The binder covers a mostly helical face of ferredoxin, where aromatic and aliphatic side chains lie among charged ones, next to a proline-rich loop. The binder is a three-helix miniprotein of 68 residues. All structures and binding effects described here are computed, not measured in a laboratory.

Target: MTSTTSRRTARAASRIPSRTTPGTPPDPFPDGASPQELFRFLEDRFTCAQACTECARACALRASFAGPDGPEGQELVRRKGIMCAEVCDATCRVLSEQARQDEETLRIQLEWCRTVCLECAHVFDDHPGAENSAKACRECAQACADFMATLV

Starting binder: SDWREAFRKLRRAFKRAVRSGDDDEDVAEFLRAMLELADAFDDEDLRERFVRTILKQYEFEREQARAQ

Predicted complex (target, then binder):
Amino acid sequence: MTSTTSRRTARAASRIPSRTTPGTPPDPFPDGASPQELFRFLEDRFTCAQACTECARACALRASFAGPDGPEGQELVRRKGIMCAEVCDATCRVLSEQARQDEETLRIQLEWCRTVCLECAHVFDDHPGAENSAKACRECAQACADFMATLV
Amino acid sequence: SDWREAFRKLRRAFKRAVRSGDDDEDVAEFLRAMLELADAFDDEDLRERFVRTILKQYEFEREQARAQ
């Protein structure tokens, strides 16, 4: 049994940190990259962000048709559609943000988004009328995979 | 390389123009930076595709900014 060690907060009376936010985000490419490689990277990133937005809109719309007074199967469609829309919206913001991103963190977000989209597409496959939303989910999952491939 | 500096200028000008909501001076700087980077491409078709792609992404991000 080693779990009884107490954790102390480091400092109760913390310093007031200095606030300065200068800086330029780091380049997304290694030294020696060509402008053609930059353009390919930008196309894949932009394609992925746009696919995430379309998927989020399709899932949210589909979830709105699965109102709370529907059968239990519609409840699952609603919950999965809402979850997928939220993850895709977050992914789009990450792809569009100016904030510094490392490749590992970005890959984790893209892998999660791809997984959620594929699961949501499987749920939609079982429900007539959700075919366009399932397609949007699969296209988003593919766009995430394609962009992840440019990160290695 | 000189195109890497042009890319940094474009990234900054792009993001400023998106955040400022189409301020005329910010858009002008964005367009100049975009055309400066476009000169790094020798192929005219690739150059045109680059410009179209950047403008399409600008409009997309402006739309997202308005929704927030």

Each mutant carries substitutions in the binder and is compared with the reference, the best design so far.

## Mutant 1

Problem: Would Gln57→Glu/Phe60→Val make a stronger or weaker candidate?

Solution: Much weaker, it seems. In helix 3, Gln57 packs against target Phe46 and hydrogen-bonds to Gln50, while Phe60 covers target Ala49, Gln50, Thr53 and Cys92. The mutant has no reliable pose. Either the added charge or the lost ring could be responsible.

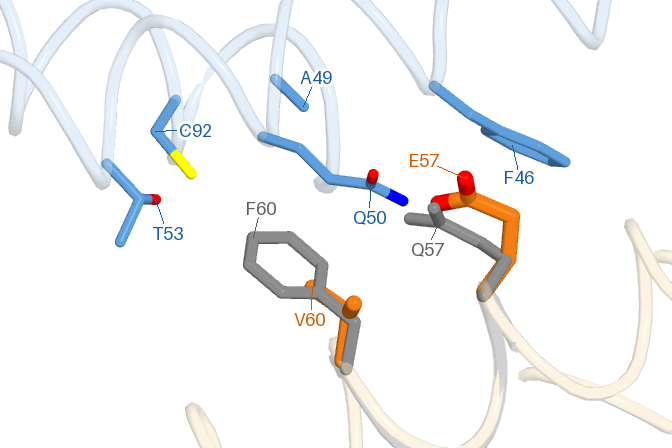
Gln57→Glu/Phe60→Val overlaid on the earlier pose near target Phe46, Gln50 and Cys92, with old side chains gray, new ones orange and target residues blue. Only one of the repeated predictions is pictured each time, with dashes for its possible hydrogen bonds; some don't hold up in repeat predictions, and the text doesn't count them.

## Mutant 2

Problem: How does Trp3→Phe change predicted affinity?

Solution: It probably lowers it. Trp3, in helix 1, spans target Ala33, Ser34, Pro35 and Leu38. With phenylalanine the pose becomes uncertain, perhaps because a single ring covers too little of this patch.

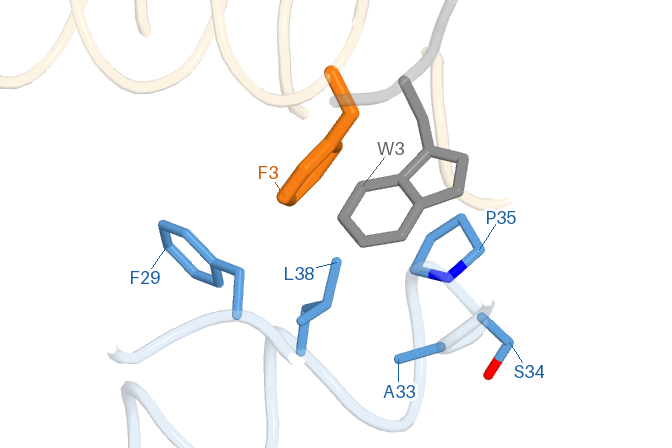
Trp3→Phe with target Ala33, Ser34, Pro35 and Leu38.

## Mutant 3

Problem: Does Leu46→Phe show enhanced predicted affinity over the reference?

Solution: No, diminished. Leu46, in helix 3, rests against target Phe39. The mutant cannot be placed with confidence, so the ring may fit this spot poorly.

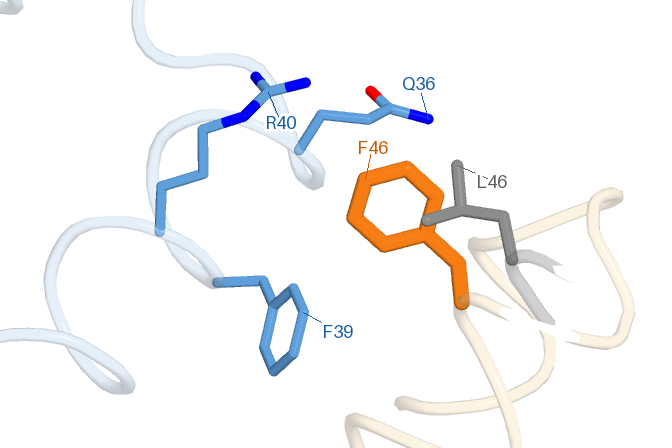
Leu46→Phe with target Gln36, Phe39 and Arg40.

## Mutant 4

Problem: With Gln64→Leu, is binding expected to suffer?

Solution: No, it is predicted to improve. Gln64, late in helix 3, only grazes the target, whereas leucine packs against target Cys92, plausibly a better match for that nonpolar side chain. Binder Ile54 also gains contact with target Phe46, though binder Glu63 loses its salt bridge to target Arg57. This mutant becomes the reference.

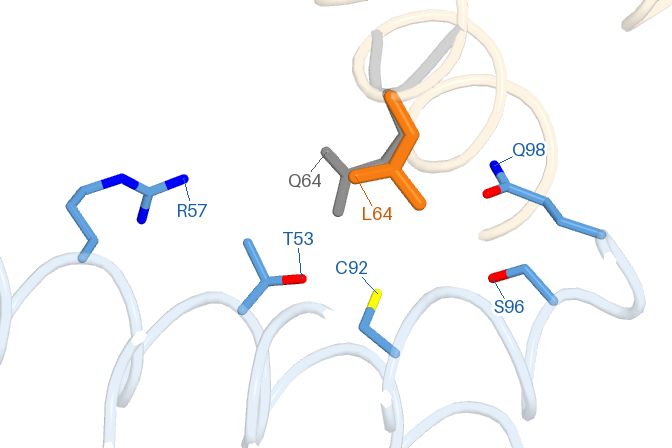
Gln64→Leu with target Thr53, Arg57 and Cys92.

## Mutant 5

Problem: Would Ile54→Phe make a stronger or weaker candidate?

Solution: Weaker, it seems. This helix 3 position adds target Leu42 to its contact with Phe46, but the pose shifts. Binder Arg4, Phe7 and Glu61 lose contacts with target Phe29, Pro28 and Ser96, respectively. The ring apparently costs more elsewhere than it gains locally.

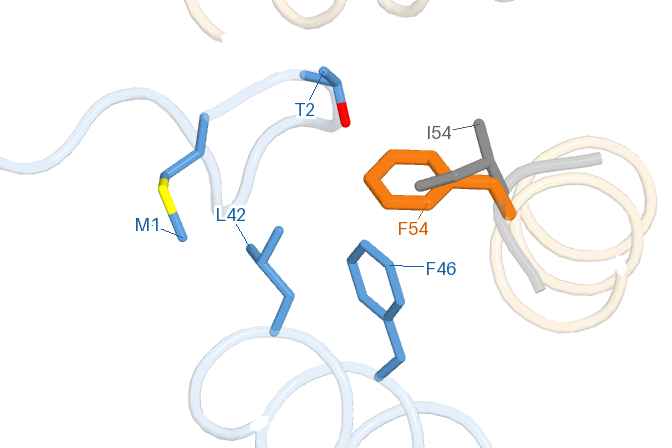
Ile54→Phe with target Leu42 and Phe46.

## Mutant 6

Problem: How does Arg11→Ile change predicted affinity?

Solution: It probably lowers it. In the reference, Arg11 of helix 1 merely brushes target Pro25, Pro26 and Pro28, yet isoleucine leaves the pose unsettled. Such light contacts do not explain the loss.

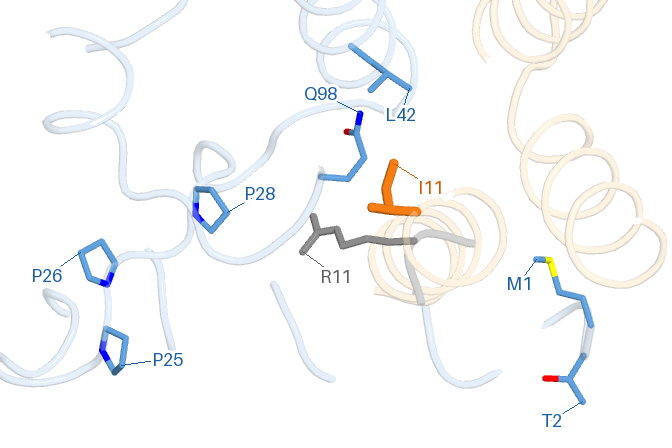
Arg11→Ile with target Pro25, Pro26 and Pro28.

## Mutant 7

Problem: Does Arg11→Ser/Leu46→Ser show enhanced predicted affinity?

Solution: No, diminished. No dependable pose emerges. Serine removes the positive charge at position 11 and most of the side chain that meets target Phe39 at position 46; either could matter.

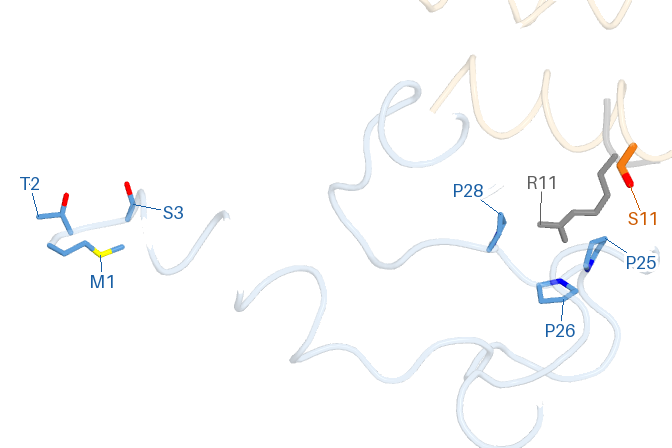
Arg11→Ser with target Pro25, Pro26 and Pro28.

## Mutant 8

Problem: With Leu10→Tyr/Arg11→Tyr, is binding expected to suffer?

Solution: Yes, severely. Leu10 makes no lasting target contact and Arg11 very little, but the mutant has no reliable pose. Two bulky rings might disturb the packing of helix 1, though their effects cannot be separated.

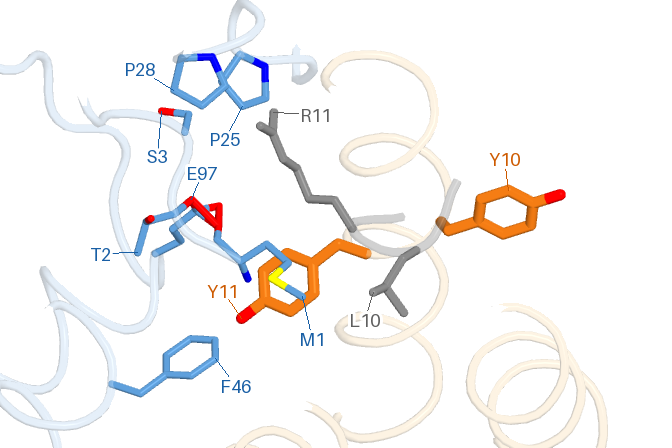
Leu10→Tyr/Arg11→Tyr overlaid on the earlier pose near target Pro25, Pro28 and Phe46.

## Mutant 9

Problem: Would Leu46→Met make a stronger or weaker candidate?

Solution: Weaker, it seems. Methionine keeps target Phe39 and reaches Gln36, but binder Leu64 loses target Cys92. Since phenylalanine also fares worse here, leucine's shape may matter beyond its hydrophobicity.

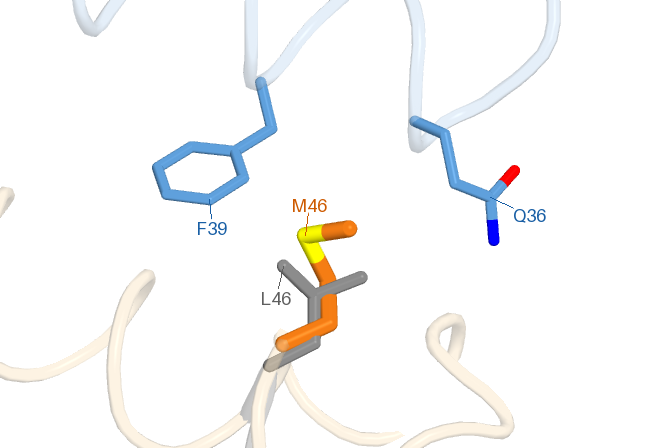
Leu46→Met with target Gln36 and Phe39.

## Mutant 10

Problem: How does Phe7→Tyr/Arg11→Lys change predicted affinity?

Solution: It probably raises it. In helix 1, Tyr7 keeps phenylalanine's contacts with target Leu38 and Leu42 but lets go of Pro28. Lys11 leaves the target's prolines and lightly touches Gln98. The ring and the charge are both preserved, but the contacts neither explain the gain nor assign it to one substitution. This mutant becomes the reference.

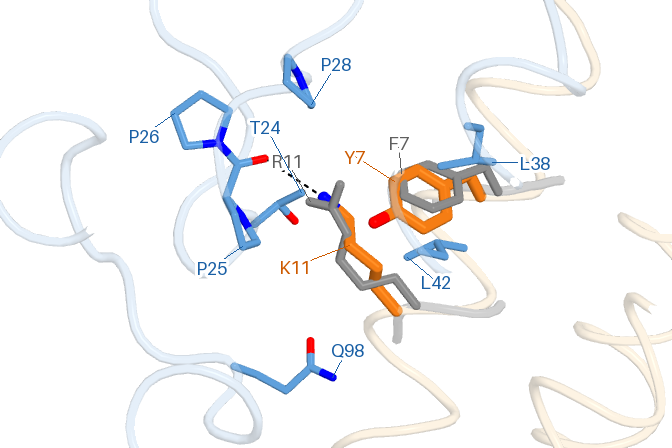
Phe7→Tyr/Arg11→Lys with target Pro28, Leu38, Leu42 and Gln98.

## Mutant 11

Problem: Does Phe50→Asp show enhanced predicted affinity?

Solution: No, greatly diminished. Phe50, in helix 3, packs against target Phe39, and with aspartate no convincing pose remains. A carboxylate probably suits this aromatic surface badly, especially near the target's acidic Glu43.

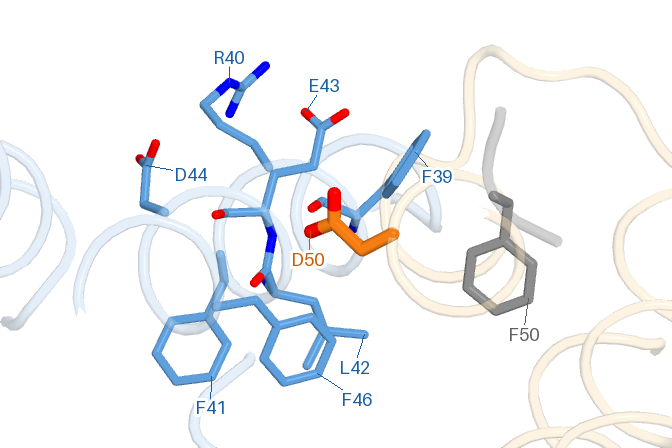
Phe50→Asp overlaid on the earlier pose near target Phe39, Leu42 and Glu43.

## Mutant 12

Problem: With Arg4→Ile, is binding expected to suffer?

Solution: Yes, it is. Arg4, in helix 1, forms a salt bridge with target Asp27, hydrogen-bonds to the backbone of Phe29 and Pro30, and lies against Phe29. Isoleucine has no charge or side-chain donor and holds no persistent contact, which likely explains the decline.

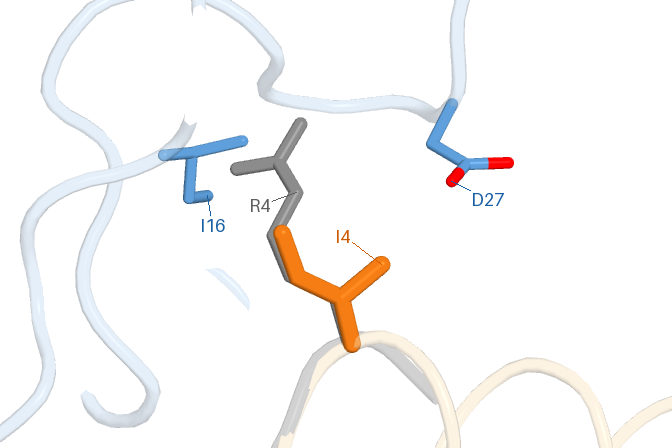
Arg4→Ile near target Ile16 and Asp27, with the old binder overlaid on the new pose.

## Mutant 13

Problem: Would Arg4→Lys make a stronger or weaker candidate?

Solution: Neither; it seems equivalent, and the reference stays. Lysine keeps the salt bridge to target Asp27 and the hydrogen bond to Phe29. The Pro30 bond goes, and binder Tyr7 takes over the packing against target Phe29. A long, positive side chain appears to be what counts.

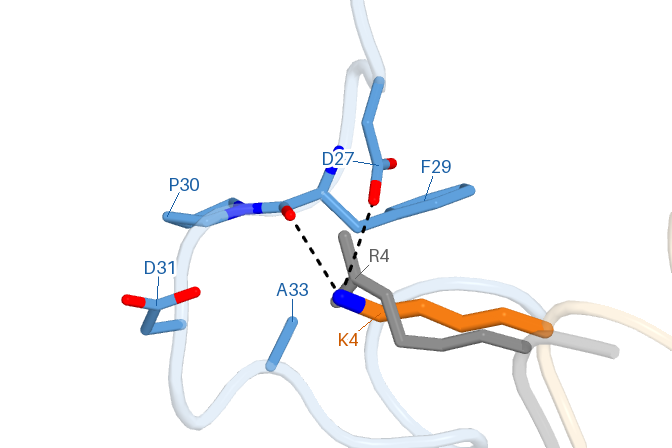
Arg4→Lys with target Asp27, Phe29 and Pro30.

## Mutant 14

Problem: How does Lys11→Phe change predicted affinity?

Solution: It probably lowers it sharply. Lysine only skims target Gln98, while phenylalanine packs against both Pro25 and Gln98, so more contact is not necessarily better. Every mutant with an uncharged residue here fares worse, suggesting that positive charge helps, perhaps because target Glu97 is nearby.

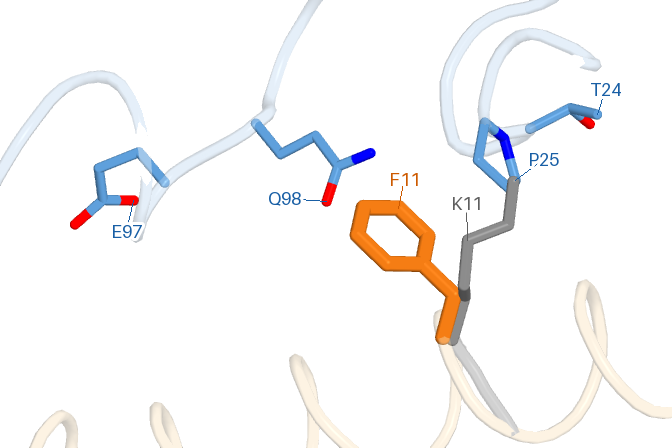
Lys11→Phe with target Pro25, Glu97 and Gln98.

## Mutant 15

Problem: Does Leu37→Asn show enhanced predicted affinity?

Solution: No, greatly diminished. Leu37, in helix 2, hardly reaches target Leu38, yet asparagine leaves no trustworthy pose. The leucine may support the binder's own core, where a polar amide would be costly.

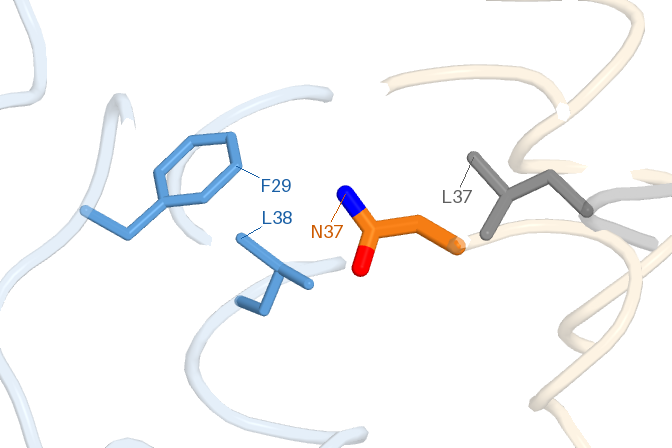
Leu37→Asn with target Phe29 and Leu38.

## Mutant 16

Problem: With Thr53→Phe, is binding expected to suffer?

Solution: No, it is predicted to improve. Binder Thr53, in helix 3, touches target Phe39 and Phe46. Phenylalanine keeps both and adds Leu42 and Glu43, apparently filling this largely hydrophobic patch better. Binder Lys11, Phe14 and Lys15 also gain contact with target Glu97. The binder loses Arg49's salt bridge to target Glu43 and Gln57's hydrogen bond to target Gln50. This mutant becomes the reference.

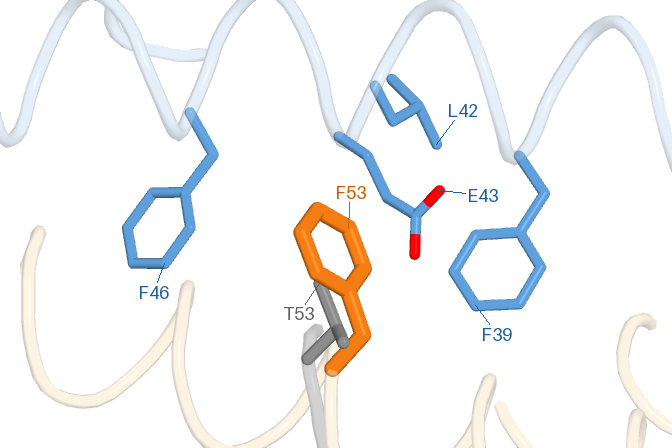
Thr53→Phe with target Phe39, Leu42, Glu43 and Phe46.

## Mutant 17

Problem: Would Ile54→Met make a stronger or weaker candidate?

Solution: Neither; it seems equivalent, and the reference stays. Ile54 now only grazes target Leu42, and methionine makes no stable contact, while binder Glu61 gains a hydrogen bond to target Ser96. The position seems to contribute little directly in this pose.

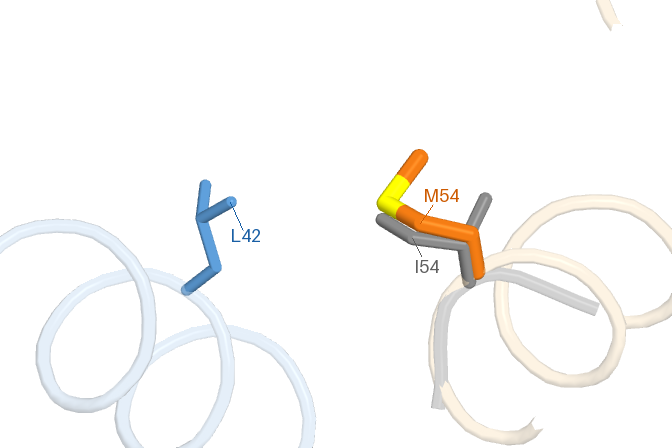
Ile54→Met with target Leu42.

## What the target wants

The best design is mutant 16, carrying Phe7→Tyr/Arg11→Lys/Thr53→Phe/Gln64→Leu. It is predicted to bind far better than the starting binder, with a confidently modelled interface.

Final binder: SDWREAYRKLKRAFKRAVRSGDDDEDVAEFLRAMLELADAFDDEDLRERFVRFILKQYEFERELARAQ

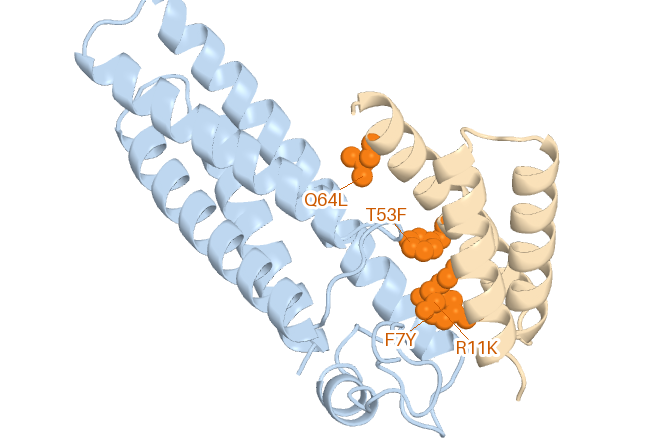
The final complex, with the target pale blue, the binder pale orange and the substituted side chains as orange spheres.

The predictions favor hydrophobic cover along the target helix bearing Phe39, Leu42 and Phe46, supplied by binder Leu46, Phe50 and Phe53. Further along, binder Phe60 and Leu64 meet target Cys92. In helix 1, they favor tryptophan at position 3 over target Ala33 to Leu38, an aromatic ring at 7 against target Leu38 and Leu42, arginine or lysine at 4 for target Asp27, and a positive residue at 11, where lysine ends up beside target Glu97.

They disfavor aspartate at binder position 50, asparagine at 37, uncharged residues at 11, and phenylalanine at 46 or 54. Added bulk appears to help at 53, but a new contact alone does not guarantee a better design.